Student: How does a small protein hold a surface where leucine and methionine, which favor burial, lie among charged groups that favor water? That is the problem at this site on a response regulator from Alphaproteobacteria.

The target: MSILNGQRILVLEEQPSIGRLLLDMLEAMNCRVIGPATRIPEAFALLVEHDVDAAILDVKIEGQPSLPIAEELLRRGIPWAFASANETDDLAHRYEDVPIITKPFSSDHIGNVLRSLLARNRS

The starting 74-residue minibinder: QPAARAERPVLRPAGLVRVYEDEDGEPRAELLPEADKVSPEARRRAVLERLELYKEYLAHYEEVKAAVEKALAQ

This is the structural model for those sequences.
Amino acid sequence: MSILNGQRILVLEEQPSIGRLLLDMLEAMNCRVIGPATRIPEAFALLVEHDVDAAILDVKIEGQPSLPIAEELLRRGIPWAFASANETDDLAHRYEDVPIITKPFSSDHIGNVLRSLLARNRS
Amino acid sequence: QPAARAERPVLRPAGLVRVYEDEDGEPRAELLPEADKVSPEARRRAVLERLELYKEYLAHYEEVKAAVEKALAQ
Repeated sequence: MSILNGQRILVLEEQPSIGRLLLDMLEAMNCRVIGPATRIPEAFALLVEHDVDAAILDVKIEGQPSLPIAEELLRRGIPWAFASANETDDLAHRYEDVPIITKPFSSDHIGNVLRSLLARNRS
Repeated sequence: QPAARAERPVLRPAGLVRVYEDEDGEPRAELLPEADKVSPEARRRAVLERLELYKEYLAHYEEVKAAVEKALAQ
């Protein structure tokens, strides 16, 4: 039984087609997707309404850093990864222990990142 | 359960095909039972239209597409 089974994964991704892809991949891994949200205020509303085990955040939404949502996840002890087209994004590296998932997405990489995030949370 | 033999799930486009990676990391695909409720022409259209949306964002897209096309041809 995978550590991912039944885990609640918040997704914040500006482009609906990319959010749909992540939804389809995560559901194939038997995760429960919270979202996908396309805007930062929507992601905050979802955090109020749902329990979340981990998150995948686009680094920027409408050109703005997703830092407010990342800081809230940090405050709640919810682990996350950044999704980015650029491995060297300065914003993503602000949080040195946060993994970066590069686009285009690999199911293997996303699964491995999520398993690593969820393993940290159990300690 | 027999489903536990799938190595690594990838996608379920349109809910009609399951895509997974075998032990060697090669994409494989198979029809889901729901595909029997749809004509071969309609399921092909639904699945490939959904998969086309992912072309720019899914790693190994062409290999996944090839596996899916093979499953749809059976």

Tutor: It needs nonpolar cover for the greasy parts and polar partners for the charges. The structures and outcomes here all come from computation, with nothing measured. Each design makes replacements in the parent, the best binder so far.

Student: Are glutamate 21 to leucine, glutamate 56 to lysine and leucine 58 to histidine together predicted to strengthen or weaken binding?

Tutor: To weaken it greatly, leaving no reliable bound structure. The glutamates only graze the target, whereas Leu58 rests on its Leu21. A more polar histidine may suit that spot poorly, though three simultaneous changes obscure the cause.

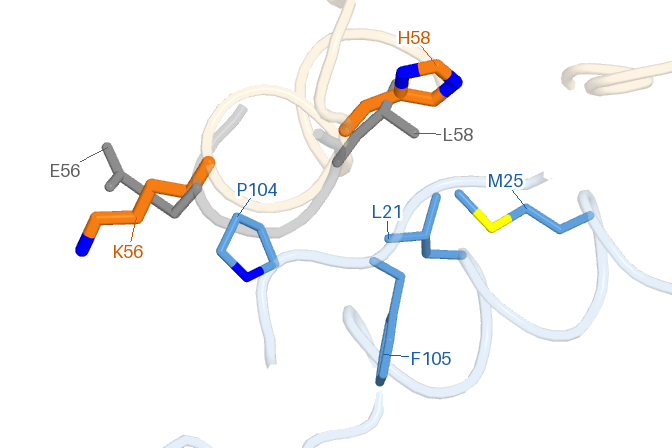
Leucine 58 to histidine and glutamate 56 to lysine near target Leu21 and Pro104, with old side chains gray, new ones orange and target residues blue. These views use one predicted model apiece and draw its polar contacts as dashes; only those that persist from model to model count as bonds in the text.

Student: With arginine 8 to asparagine, proline 9 to isoleucine and leucine 58 to lysine, would the binder lose grip?

Tutor: Yes, its predicted grip loosens sharply, and its placement becomes uncertain. Asparagine cannot keep Arg8's salt bridge to target Asp108. The other replacements alter nonpolar contacts, including Pro9's with target Ala28 and Met29.

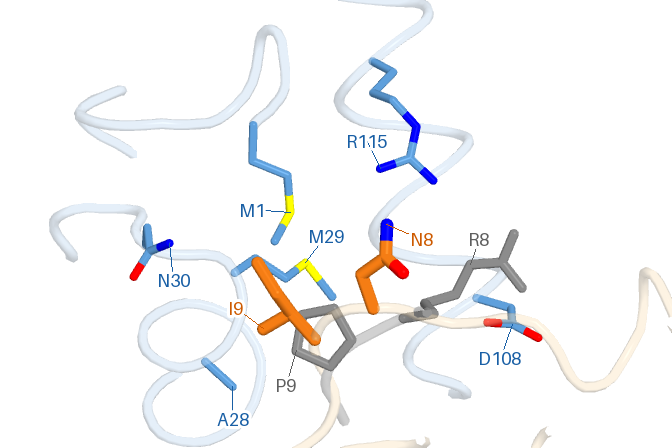
Proline 9 to isoleucine and arginine 8 to asparagine near target Ala28, Met29 and Asp108.

Student: Is the design with leucine 11 to arginine, tyrosine 54 to tryptophan and leucine 58 to isoleucine an improvement?

Tutor: No, it's a large predicted step backward, without a dependable complex. Leu11 lies against target Asp24 and Met25, and Tyr54 hydrogen-bonds to that aspartate. Added charge, bulk or altered branching could each upset the fit.

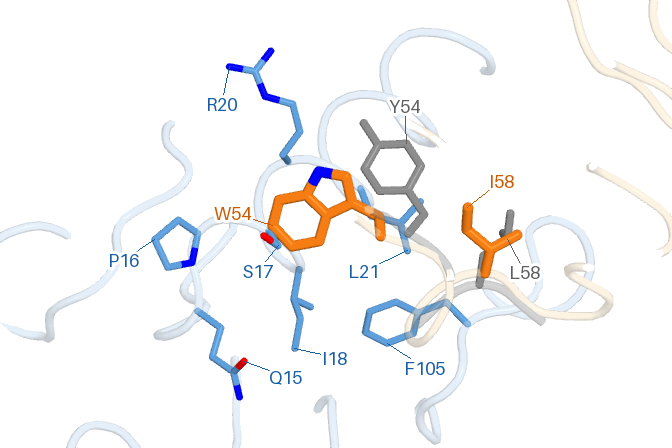
Tyrosine 54 to tryptophan and leucine 58 to isoleucine, overlaid on the parent's pose near target Arg20 and Leu21.

Student: Do leucine 11 to alanine, tyrosine 20 to phenylalanine and glutamate 41 to aspartate damage the interface?

Tutor: Yes, predicted binding suffers badly, and no clear arrangement emerges. Only Leu11 steadily touches the target, so lost packing is plausible, but the others might affect the binder's fold.

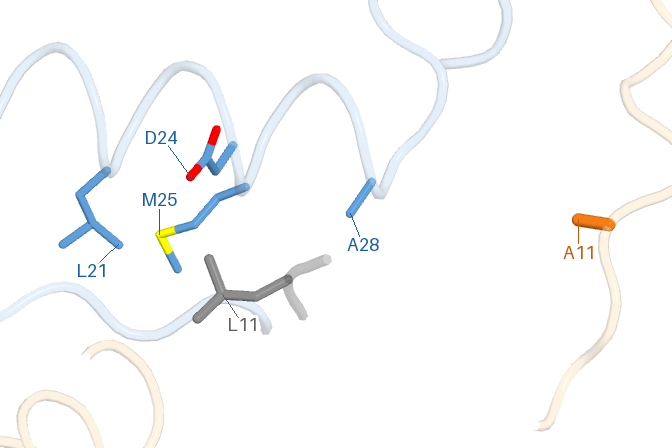
Leucine 11 to alanine, overlaid on the parent's pose near target Asp24 and Met25.

Student: Is binding gained or reduced with leucine 11 to lysine, glutamate 21 to glutamine and leucine 58 to phenylalanine?

Tutor: Much reduced, the model predicts, with no trustworthy pose. Both leucines cover nonpolar target side chains, which a charged lysine or bulky ring may match less well.

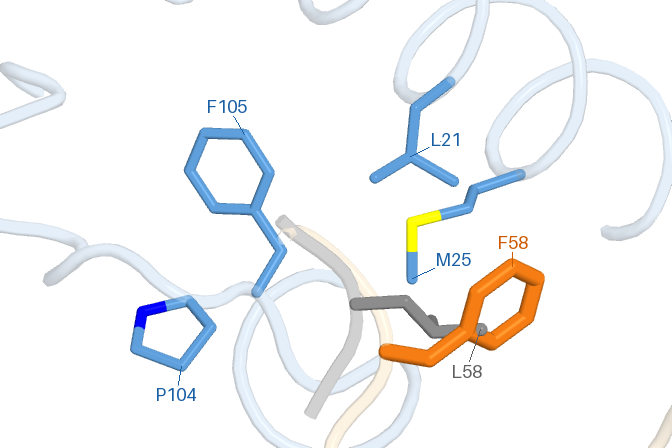
Leucine 58 to phenylalanine, overlaid on the parent's pose near target Leu21 and Met25.

Student: How do leucine 11 to isoleucine, leucine 53 to glutamate and histidine 60 to glutamate alter recognition?

Tutor: Predicted recognition improves greatly, and this becomes the parent. Ile11 keeps the packing on target Asp24 and Met25. Leu53 only brushed target Ser17, whereas Glu53 forms a salt bridge with target Arg20. Position 60 still has no steady contact. The binder's Arg12 gains a backbone hydrogen bond to Asp24, while Tyr54 stops packing on Arg20. The charge pair is an attractive explanation, but no replacement earns credit alone.

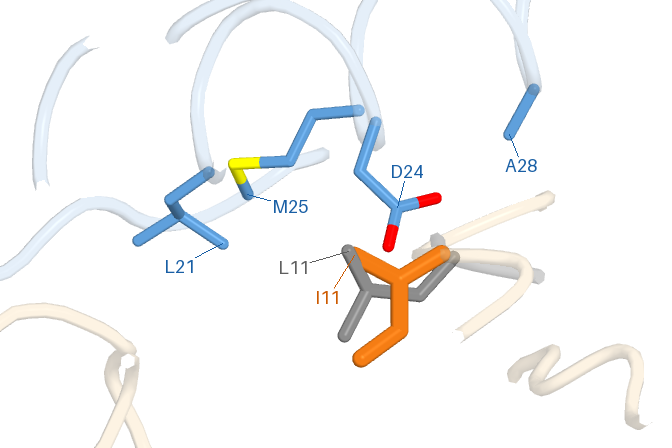
Leucine 11 to isoleucine beside target Asp24 and Met25.

Student: Should proline 9 to leucine, isoleucine 11 to leucine and leucine 58 to phenylalanine strengthen or weaken binding?

Tutor: They are predicted to weaken it severely, leaving the complex unresolved. All three positions stay nonpolar, which suggests that shape matters too.

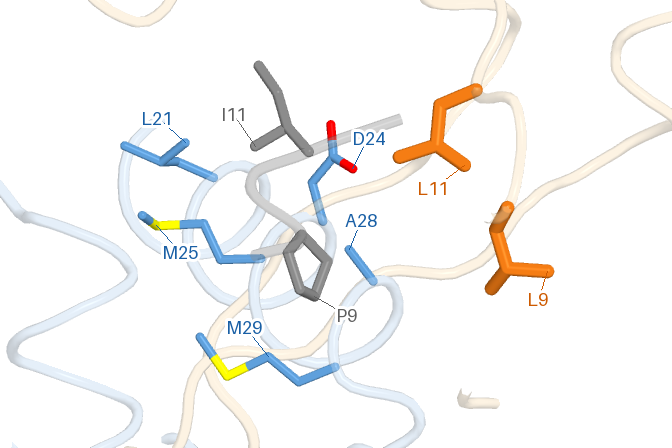
Isoleucine 11 to leucine and proline 9 to leucine, overlaid on the parent's pose near target Met25, Ala28 and Met29.

Student: Would proline 9 to leucine alone cost grip?

Tutor: Yes, a great deal in the model. Proline packs against target Ala28 and Met29; leucine merely skims Ala28 and Ser107. The binder's Arg8, Val10 and Ile11 also lose packing, although Tyr54 regains it on target Arg20. Proline's rigid ring probably helps seat this strand.

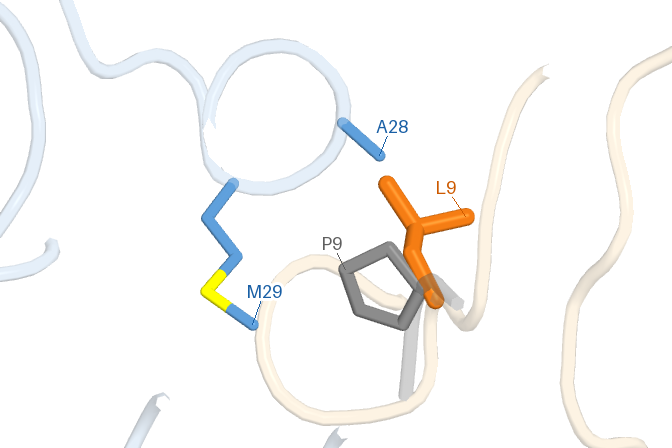
Proline 9 to leucine beside target Ala28 and Met29.

Student: Do isoleucine 11 to leucine, glutamate 53 to leucine and glutamate 62 to proline improve on the parent?

Tutor: No, the prediction is a major setback, with no settled pose. Leucine cannot pair with target Arg20 as Glu53 does. Both leucines occur in the starting complex, however, so Pro62 disrupting a binder helix may contribute.

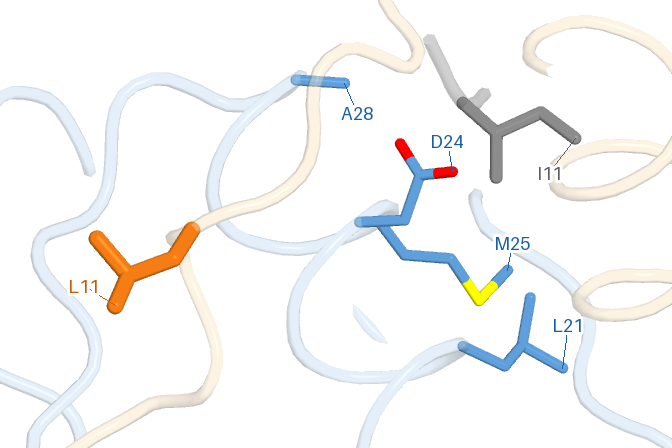
Isoleucine 11 to leucine, overlaid on the parent's pose near target Asp24 and Met25.

Student: Do proline 13 to glutamate, arginine 50 to lysine and leucine 58 to glutamine harm the interface?

Tutor: Yes, modelled binding suffers heavily, and no convincing complex forms. Glu13 could bring like charge near target Asp24, Lys50 keeps a positive charge where target Arg20 is close, and Gln58 makes a greasy contact polar.

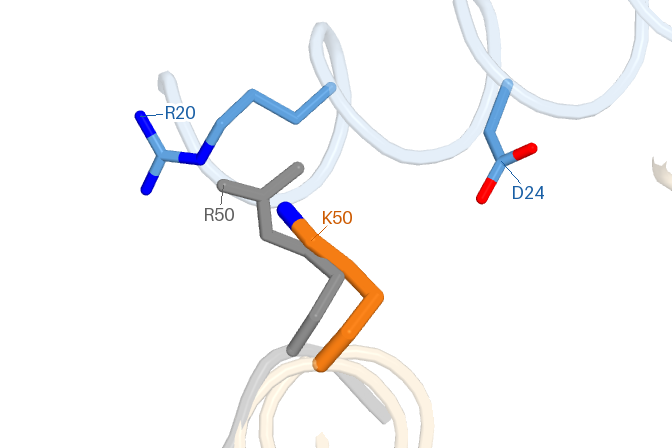
Arginine 50 to lysine, overlaid on the parent's pose near target Arg20 and Asp24.

Student: Is binding gained or reduced with valine 38 to leucine?

Tutor: Neither; predicted binding is about the same, so the parent stays. This loop position has no steady target contact with either side chain.

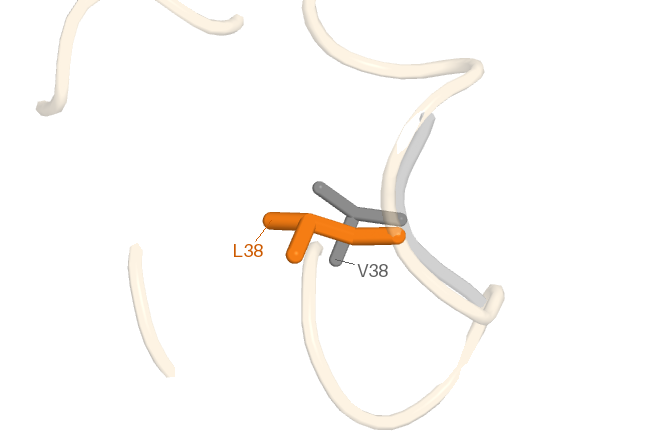
Valine 38 to leucine, with no target residue close enough to draw.

Student: How does isoleucine 11 to tryptophan alter recognition?

Tutor: Predicted recognition worsens drastically, with no credible placement. The large ring probably cannot fit where isoleucine meets target Asp24 and Met25.

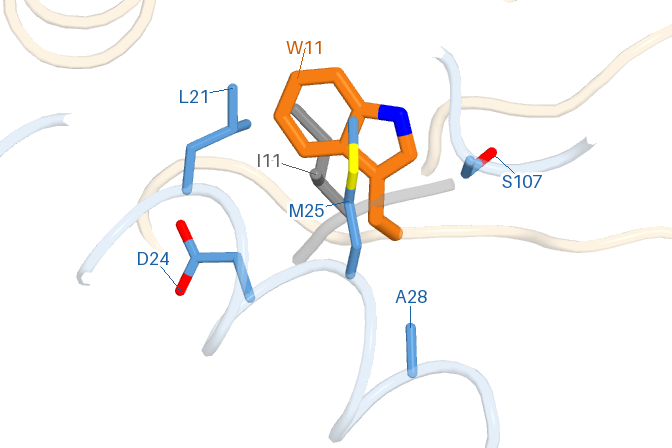
Isoleucine 11 to tryptophan near target Asp24, Met25 and Ala28.

Student: Are arginine 12 to methionine, arginine 50 to threonine and tyrosine 54 to aspartate expected to strengthen or weaken binding?

Tutor: To weaken it greatly; the model cannot place the binder reliably. Two positive charges vanish, and an acid replaces the tyrosine bonded to target Asp24, so repulsion is plausible.

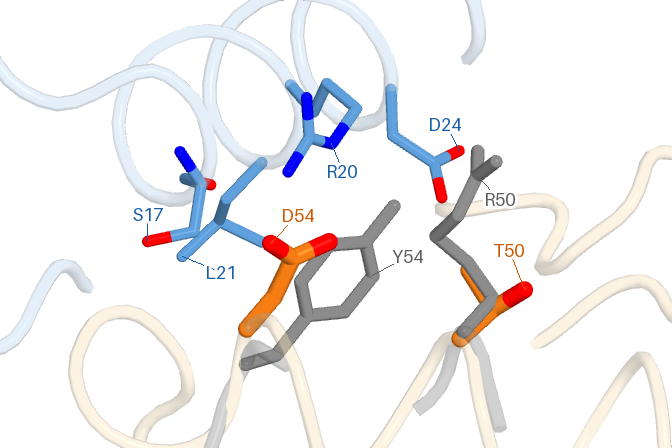
Tyrosine 54 to aspartate and arginine 50 to threonine, overlaid on the parent's pose near target Arg20 and Asp24.

Student: Would proline 13 to arginine loosen the grip?

Tutor: Yes, the predicted loss is large, and the pose becomes uncertain. Pro13 scarcely touches target Asp24, and opposite charges would ordinarily attract, so the contacts don't explain this.

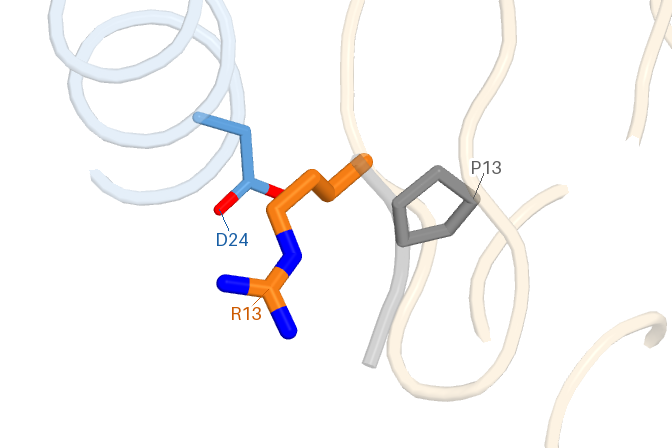
Proline 13 to arginine near target Asp24.

Student: Is leucine 58 to arginine an improvement?

Tutor: No, it's predicted to be far worse, without a dependable complex. Burying a charge against target Leu21 is probably costly, consistent with this position needing nonpolar packing.

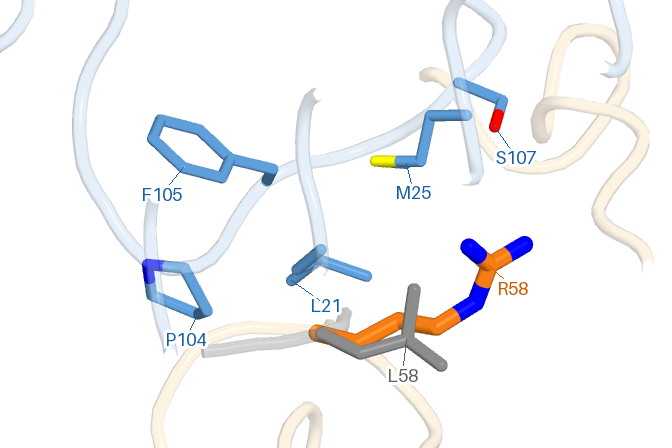
Leucine 58 to arginine, overlaid on the parent's pose near target Leu21 and Met25.

Student: Do isoleucine 11 to histidine, proline 13 to lysine and alanine 59 to phenylalanine damage the interface?

Tutor: Yes, computed binding suffers severely, with no clear docking. Ala59 lies against target Ser106 and makes a backbone hydrogen bond with Phe105. A ring might crowd that pairing, but either other replacement could be responsible.

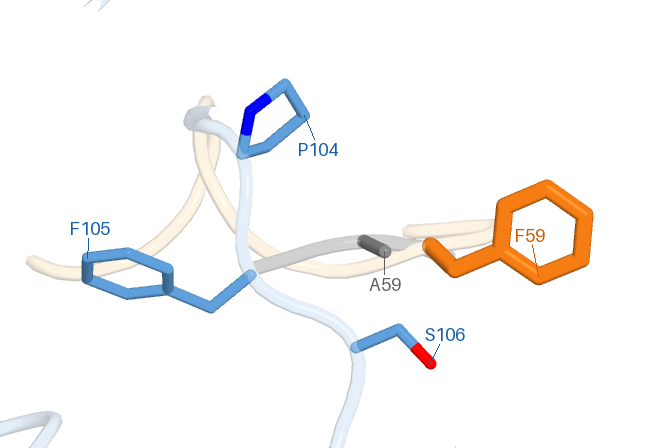
Alanine 59 to phenylalanine, overlaid on the parent's pose near target Phe105 and Ser106.

Student: Is binding gained or reduced with tyrosine 54 to alanine?

Tutor: Greatly reduced in the prediction, leaving no reliable pose. Tyrosine packs on target Leu21 and Asp24 and hydrogen-bonds to the latter. Alanine lacks both ring and hydroxyl, so either loss may matter.

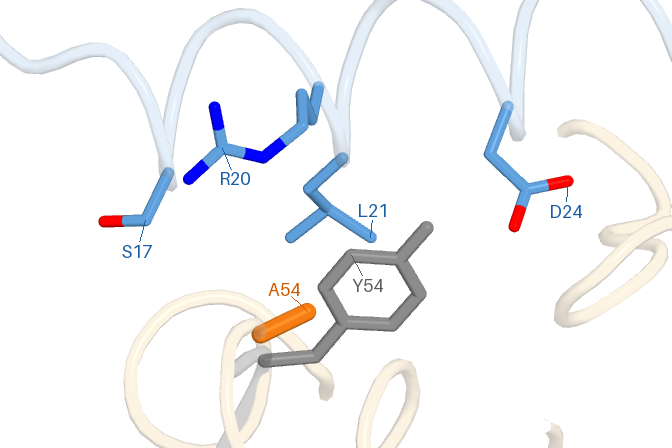
Tyrosine 54 to alanine, overlaid on the parent's pose near target Leu21 and Asp24.

Student: How does proline 13 to isoleucine alter recognition?

Tutor: Predicted recognition improves, making this the parent. Isoleucine, like proline, only grazes target Asp24. Elsewhere, the binder's Arg12 now bonds backbone to backbone with Asp24, Arg50 forms a salt bridge with it, and Arg8 hydrogen-bonds to target Ser107. Isoleucine favors strands, so it may help indirectly through backbone shape.

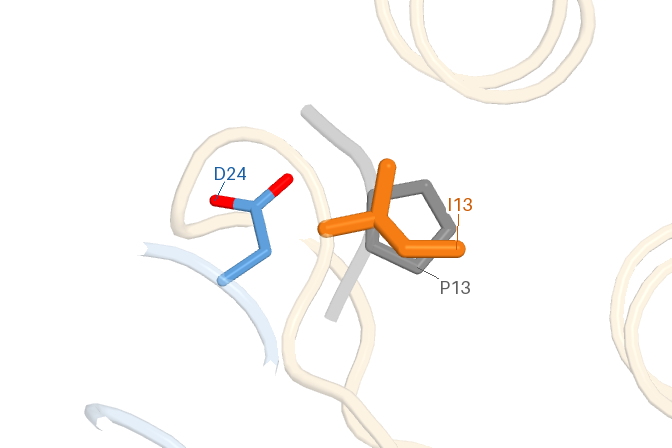
Proline 13 to isoleucine near target Asp24.

Student: Are arginine 8 to tyrosine, valine 10 to proline and isoleucine 11 to alanine predicted to strengthen or weaken binding?

Tutor: To weaken it greatly. Tyr8 touches more of the target, including Leu4, Met29 and Arg115, but lacks the salt bridge to Asp108. Pro10 and Ala11 only brush surfaces their predecessors packed against, and the binder's Pro9 and Glu60 lose packing. New bonds from its Glu7 and Ala14 apparently cannot compensate.

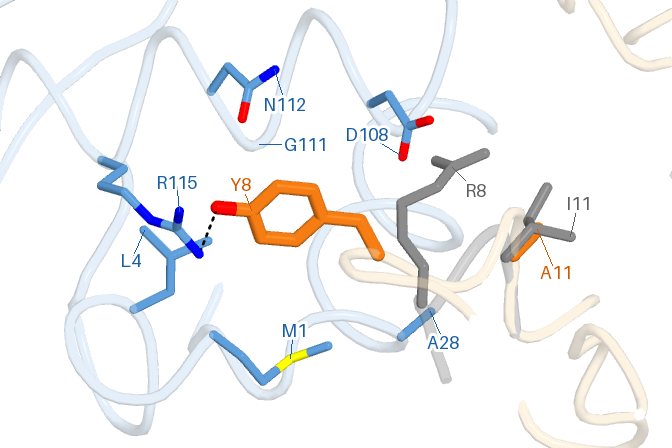
Arginine 8 to tyrosine and isoleucine 11 to alanine near target Leu4, Ala28, Asp108 and Arg115.

Student: Which design is best overall?

Tutor: The one carrying Ile11, Ile13, Glu53 and Glu60, with a confidently modelled interface and far better predicted binding than the start: QPAARAERPVIRIAGLVRVYEDEDGEPRAELLPEADKVSPEARRRAVLERLEEYKEYLAEYEEVKAAVEKALAQ

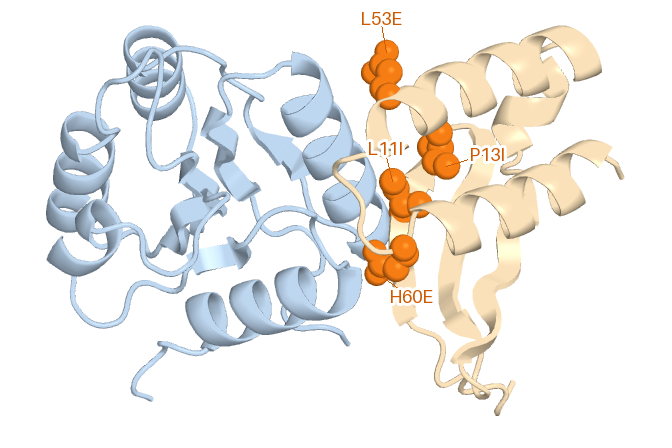
The final complex, with the target pale blue, the binder pale orange and side chains differing from the start as orange spheres.

Student: What does this target want from a binder?

Tutor: The predictions favor a snug nonpolar center: Pro9 on target Ala28 and Met29, Ile11 and Leu58 on Met25, and Leu58 and Tyr54 on Leu21. Around it, the binder's Arg8, Arg50 and Glu53 pair with target Asp108, Asp24 and Arg20 respectively, though their separate contributions remain uncertain. Tyr54 also hydrogen-bonds to target Asp24, and Glu60 now does so to Ser107. Backbone bonds join the binder's Arg12 to Asp24, and its Tyr57 and Ala59 to Phe105.

The predictions also favor isoleucine at binder position 13, and argue against leucine at 9, a bulky ring at 11, arginine at 13 or 58, and trimming Tyr54 to alanine.